Nanobody swaps against a VOC domain-containing protein

The target is a VOC domain-containing protein: MDVEFQPGRNIAMKIPPHEHQNTVRFYRDVLRFTEMPATGGDDTPRFEFGDKVLWLDKVPGLSQAEIWLEVITNDIGEAAEYLKEQDCHRRDEIEPLPEGLKAFWISSPSNIIHLVASSDDT

Starting nanobody, numbered sequentially along the chain: QVQLVESGGGSVQAGGSLRLSCAASGVTSRISLMGWFRQAPGKQREFVAAITVRGGTTYYADSVKGRFTITRDNAKNTMYLQMDSLKPEDTAVYYCNAEEVWKSLLLREYWGQGTQVTVSS

Folding the sequences together gives this model.
């Protein structure tokens, strides 16, 4: 069974606190994108973005905004081994992974953070 | 594993009503939001309505506000979408959705297989 990768549905914009309110206003009031219910314990705003969901995270200590992306795989263990063989940089130090979520962090060659997550939570 | 099964779809004349059900099994305490999306042929899937598992707060897309009502029966792990004053543009496959969310990218999404709703003029 070959390891496969598909784009995930979620995009996270990591935003410095001093820019966050204006960024939310930009998507909500200037572009007038559809805002989705903000759940998950910290009420982070999120918007429909085509067939994706754009999250606007407020990140203390961040000096410039960043985009973090999501990749879905059919086999998390094989994905980890494959990406290691391709000299892909593992970045699990960047943010703690909750117990029970089959995922890991990587940097792309251009240093963009991607979550690699399992399509199957078993 | 969370599994979602929709039922209650069908054909109805414009102005009529339908009630969709979404039976959930394998639900964990981490499920925080359940909802409905729909997809008409040739269009992208769009948000319809959602309800928070705690507190029962409801959200609706503008196109359905005032016509659709989402409710949830916690004891049965079943969510309902009452659709009144149906219009031909409501014709779509309706999908049940549930979310477990830790943080923005750190989440799981669950989807049903969909149920067809057809509204004829």
């Amino acid at each position: 069974m070959d390891v496969e990768f598909q784009p995930g549905r979620n995009i996270a914009m990591k935003i410095p606190p001093h820019e966050h309110q204006n960024t939310v206003r930009f998507y909500r009031d200037v572009l007038r994108f559809t805002e989705m219910p903000a759940t998950g314990g910290d009420d982070t705003p999120r918007f429909e973005f085509g067939d994706k969901v754009l999250w606007l995270d407020k990140v203390p200590g961040l000096s410039q905004a960043e985009i973090w992306l999501e990749v879905i795989t059919n086999d998390i263990g094989e994905a980890a081994e494959y990406l290691k063989e391709q000299d892909c940089h593992r970045r699990d130090e960047i943010e703690p992974l909750p117990e029970g979520l089959k995922a890991f962090w990587i940097s792309s060659p251009s240093n963009i953070i991607h979550l690699v997550a399992s399509s199957d939570d078993t | 594993q969370v599994q979602l099964v929709e039922s209650g779809g069908g054909s109805v004349q414009a102005g009529g009503s339908l009630r969709l059900s979404c039976a959930a099994s394998g639900v964990t305490s981490r499920i925080s939001l359940m909802g409905w999306f729909r997809q008409a042929p040739g269009k992208q899937r769009e948000f319809v309505a959602a309800i928070t598992v705690r507190g029962g707060t409801t959200y609706y897309a503008d196109s359905v506000k005032g016509r659709f009502t989402i409710t949830r029966d916690n004891a049965k792990n079943t969510m309902y979408l009452q659709m009144d004053s149906l219009k031909p543009e409501d014709t779509a496959v309706y999908y049940c959705n549930a979310e477990e969310v830790w943080k923005s990218l750190l989440l799981r999404e669950y989807w049903g297989q969909g149920t067809q709703v057809t509204v004829s003029s």

All structures and binding effects described here, however believable, are computed rather than measured.

Trial 1 makes the binder swaps S32->T/Y110->D and comes out behind in the prediction. In CDR1, S32 only grazes target T39 and G40, whereas T32 hydrogen-bonds to the T39 backbone. CDR3 position 110 stays at the fringe. Elsewhere, binder F47 and R108 lose hydrogen bonds, which may outweigh the gain. The starting design remains the parent sequence.

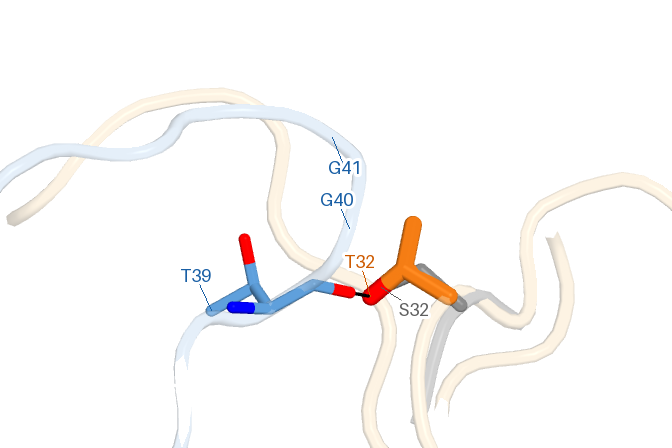
S32->T near target T39, G40 and G41, with the old side chain gray, the new one orange and target residues blue. Each close-up shows one of several predicted models, with close polar atoms joined by dashes; the text counts only contacts that most of the models share.

Trial 2, S32->T/W102->F, is disfavored by the calculation. T32 again bonds to the target T39 backbone. In CDR3, W102 covers target P98 and L101, while the smaller phenylalanine reaches only P98. Both setbacks share T32, making it a suspect, although it is not tested alone.

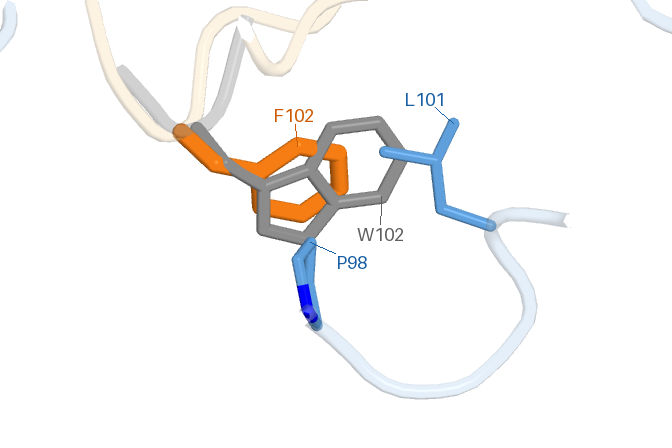
W102->F beside target P98 and L101.

In trial 3, T52->N/L105->V is predicted to be helpful. T52 in CDR2 has no steady partner, but the longer asparagine hydrogen-bonds to target D43. In CDR3, L105 lies against target N10, I11, A12, W68 and W105, whereas valine meets N10 and L115. The pose shifts, bringing binder R30, S32 and V101 onto target P98, T39 and W55, respectively. The benefit may come from this reseating, and the variant becomes the parent sequence.

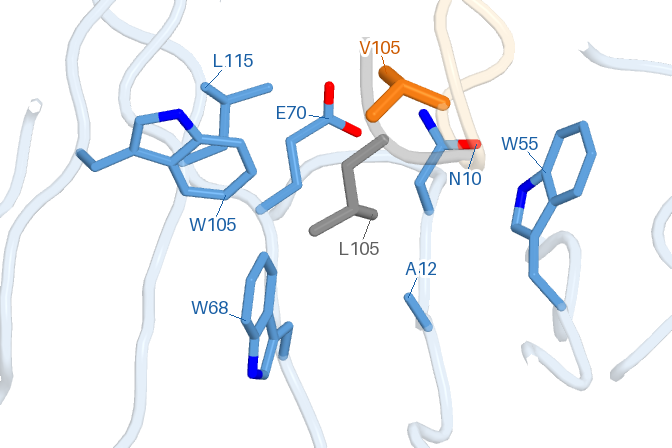
L105->V among target N10, A12, W68, W105 and L115.

Trial 4 combines R30->S/L106->I/L107->A and comes out far behind in the prediction. CDR1 position 30 lets go of target P98. In CDR3, L106 rests on target R9 and bonds through its backbone to N10, while I106 only brushes other residues. Position 107 trades target L101 for W55. Binder S32, N52 and W102 also lose hydrogen bonds, suggesting disruption across all the CDRs.

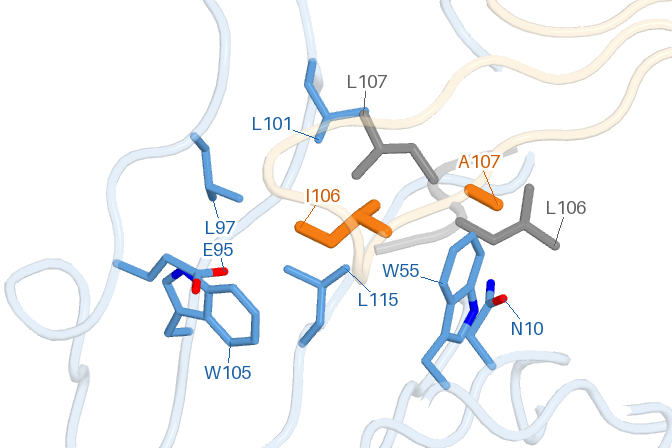
L106->I/L107->A near target N10, W55 and L101, with the old binder laid onto the new pose.

Trial 5, S32->Y/R108->N, is strongly disfavored by the calculation. In the parent sequence, S32 hydrogen-bonds to target T39, and R108 in CDR3 to the target D121 backbone. The variant cannot be placed reliably, so its contacts are unknown. A bulky tyrosine may crowd the target loop around T39.

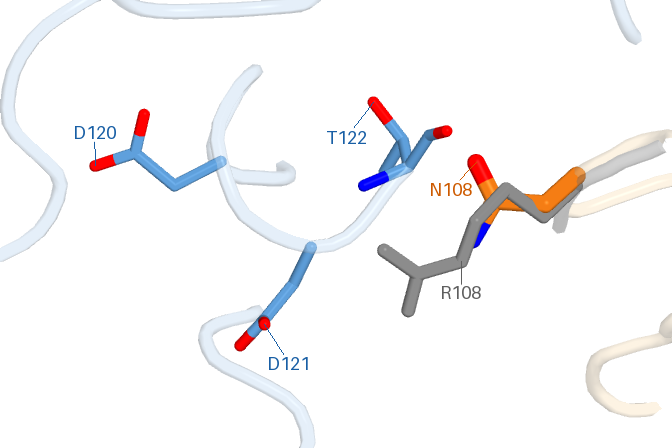
R108->N near target D120, D121 and T122, with the variant laid onto the parent's pose.

For trial 6, G55->S/K103->G is predicted to be very harmful. CDR2 position 55 has no steady contact either way. K103 in CDR3 leans on target E95, while glycine merely skims target W55. Removing a positive side chain beside an acidic one, and loosening the loop, is a plausible cause.

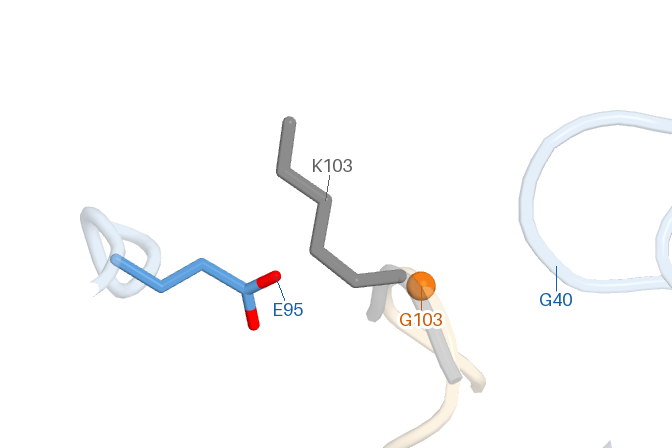
K103->G with target G40 and E95.

Trial 7 pairs K103->G/V105->L and comes out behind in the prediction. Contact with target E95 goes again, and leucine regains target I11, A12, W68 and W105. The pose shifts toward framework contacts through binder F37 and Q44, while R30, S32 and N52 lose their partners. Broader packing at one position apparently does not repay these losses.

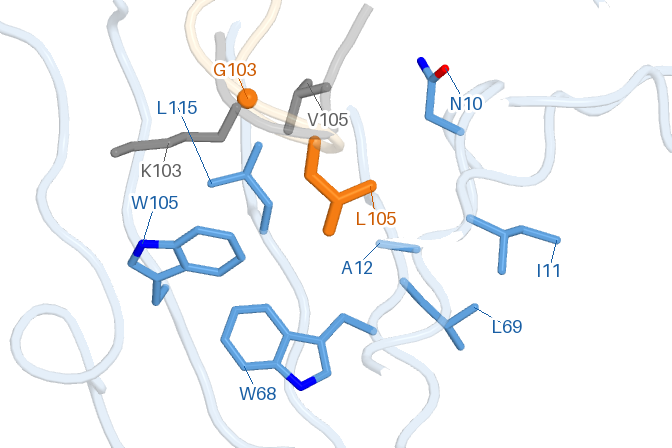
V105->L/K103->G near target N10, I11, A12, W68 and W105.

In trial 8, E99->Q/L106->S is heavily disfavored by the calculation. E99 in CDR3 forms a salt bridge with target R46, which neutral glutamine cannot preserve, and serine lacks the bulk that L106 sets against target R9. No dependable pose emerges, and either swap could be responsible.

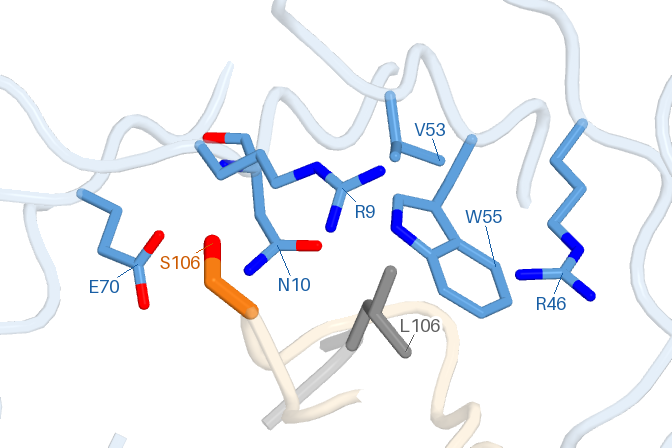
L106->S near target R9, N10 and V53, with the variant laid onto the parent's pose.

Trial 9, V101->T/W102->F, is predicted to be harmless, with no real gain, so the parent sequence stays. Threonine, similar in shape to valine, keeps this CDR3 position against target T39 and W55. Phenylalanine loses tryptophan's hydrogen bond to the target P96 backbone but lies along P96, L97 and P98. Shape and aromatic packing seem to matter more here than that bond.

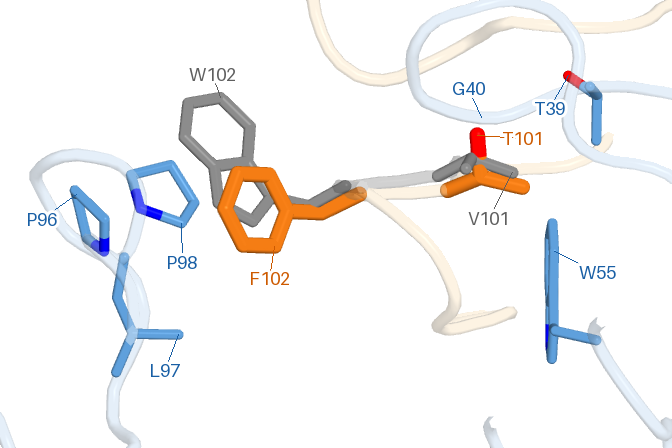
V101->T/W102->F with target T39, W55, P96, L97 and P98.

Trial 10 introduces V105->Y/R108->F and falls far behind in the prediction. V105 nestles against target N10 and L115, and R108 engages target D121, but the variant has no trustworthy placement. Tyrosine may be too large for its site, and phenylalanine offers neither arginine's charge nor its side-chain hydrogen bonding.

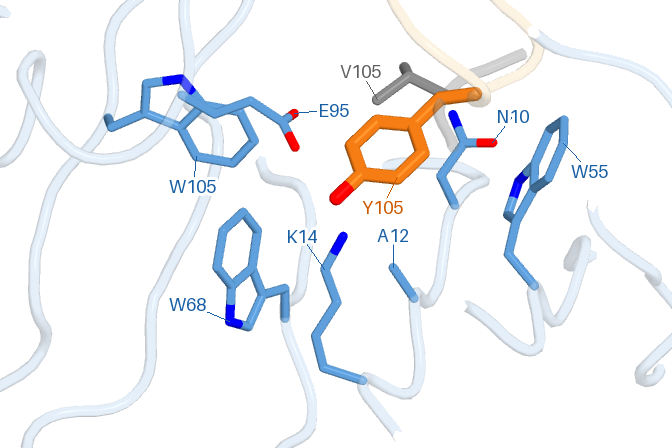
V105->Y among target N10, A12, W68 and W105, with the variant laid onto the parent's pose.

In trial 11, W102->I/L107->I is predicted to be severely harmful. W102 follows target P96 to P98, and L107 touches target L101. The variant's pose is too uncertain for contacts to explain the result, but hydrophobic character alone appears insufficient for at least one of these positions.

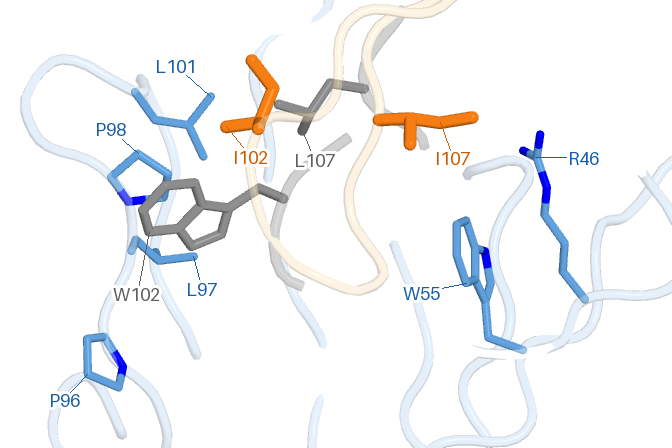
W102->I/L107->I with target P96, L97, P98 and L101.

Trial 12 changes CDR2 with R54->K/G55->S/T58->I and is favored by the calculation. None of the old residues holds a steady contact. Now K54 rests on target G40, and S55 meets target G41 and hydrogen-bonds to D43, while I58 has no regular partner. Binder N52 gains a bond to the target A38 backbone, and binder S32 switches from target T39 to the G40 backbone. A closer fit to this loop probably explains the gain, and the presence of S55 points toward K103->G as the trouble in trial 6. All three swaps enter the parent sequence.

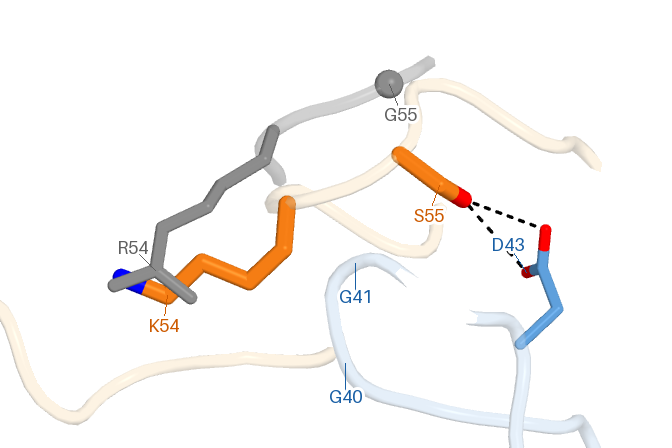
R54->K/G55->S beside target G40, G41 and D43.

Trial 13, S32->L/S104->P/L106->R, is strongly disfavored by the calculation. S104 in CDR3 hydrogen-bonds to target D57 and, through its backbone, to target W55, whereas proline has neither a hydroxyl nor a backbone NH. Leucine could crowd target G40, the partner of S32, and arginine could repel target R9, where L106 sits. Without a credible pose, these remain guesses.

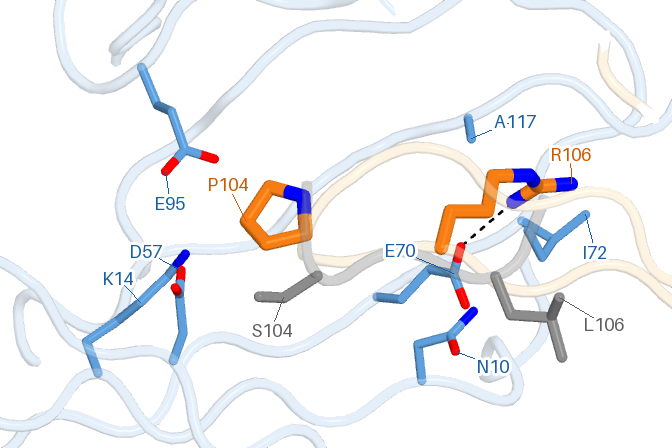
S104->P/L106->R with target N10, K14, D57 and E70.

With S32->G/V105->I, trial 14 comes out ahead in the prediction. G32 keeps a hydrogen bond to target G40, now backbone to backbone. Isoleucine retains valine's contact with target L115 and also reaches target W105. Binder Y59 and E99 gain bonds to the target A38 backbone and T39, respectively, although binder N52 loses target D43. Fuller packing and a snugger loop may both contribute, and this becomes the parent sequence.

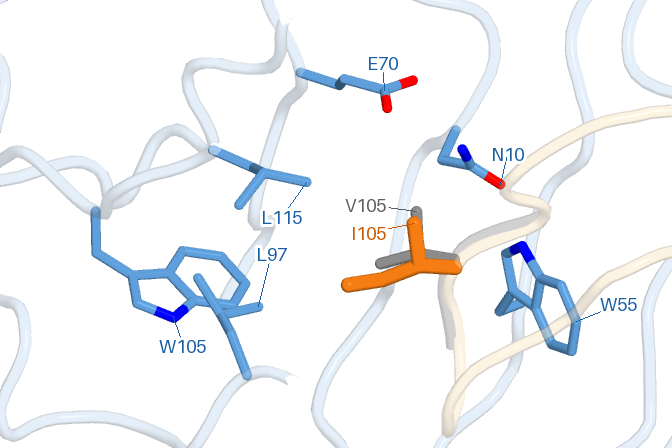
V105->I among target N10, W55, W105 and L115.

Trial 15 applies N52->T/K103->G/I105->L and is predicted to be very harmful. N52 bonds to the backbone of target A38 and G40, whereas threonine just rests against G40. G103 loses target E95. Leucine again spreads onto target N10, I11, A12 and W68 as the pose shifts, and binder R30, L33 and K54 lose contacts. The swaps' effects cannot be separated, and none is kept.

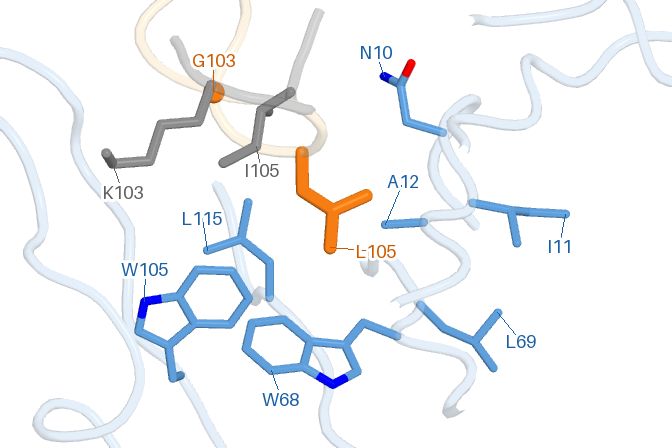
I105->L/K103->G near target N10, I11, A12, W68 and W105.

The best design comes from trial 14, carries S32->G/T52->N/R54->K/G55->S/T58->I/L105->I, and is far ahead of the start in the prediction: QVQLVESGGGSVQAGGSLRLSCAASGVTSRIGLMGWFRQAPGKQREFVAAINVKSGTIYYADSVKGRFTITRDNAKNTMYLQMDSLKPEDTAVYYCNAEEVWKSILLREYWGQGTQVTVSS

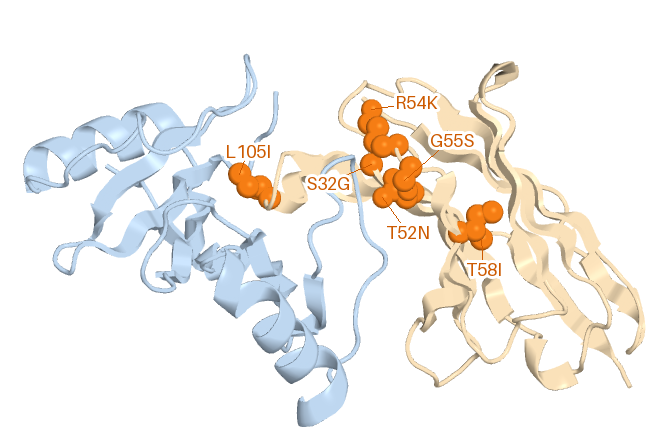
The whole final complex, with the target pale blue, the binder pale orange and side chains that differ from the start as orange spheres.

Against this target, the predictions favor a CDR3 that combines fitted hydrophobic packing with complementary charges. Binder position 105 seems to suit a compact beta-branched residue, with isoleucine meeting target W105 and L115. Binder position 102 suits an aromatic ring along target L97 and P98, and 101 a valine-sized side chain against target T39 and W55. Binder S104 supplies hydrogen bonds to target W55 and D57, while binder L106 and L107 engage target N10 and L101. Binder E99, E109 and K103 face the oppositely charged target R46, R9 and E95, respectively.

The predictions also favor a close hold on the target loop from P37 to G41, largely through its backbone. On the binder, that means a tiny residue at 32, hydrogen-bonding side chains such as N52 and Y59, and packing from L33, F47 and K54.

Disfavored designs carry residues larger than serine at binder position 32, glycine at 103, proline at 104, leucine or tyrosine at 105, isoleucine at 102, or replacements for E99, L106, L107 or R108. Because every trial combines swaps, these preferences are inferences rather than isolated effects.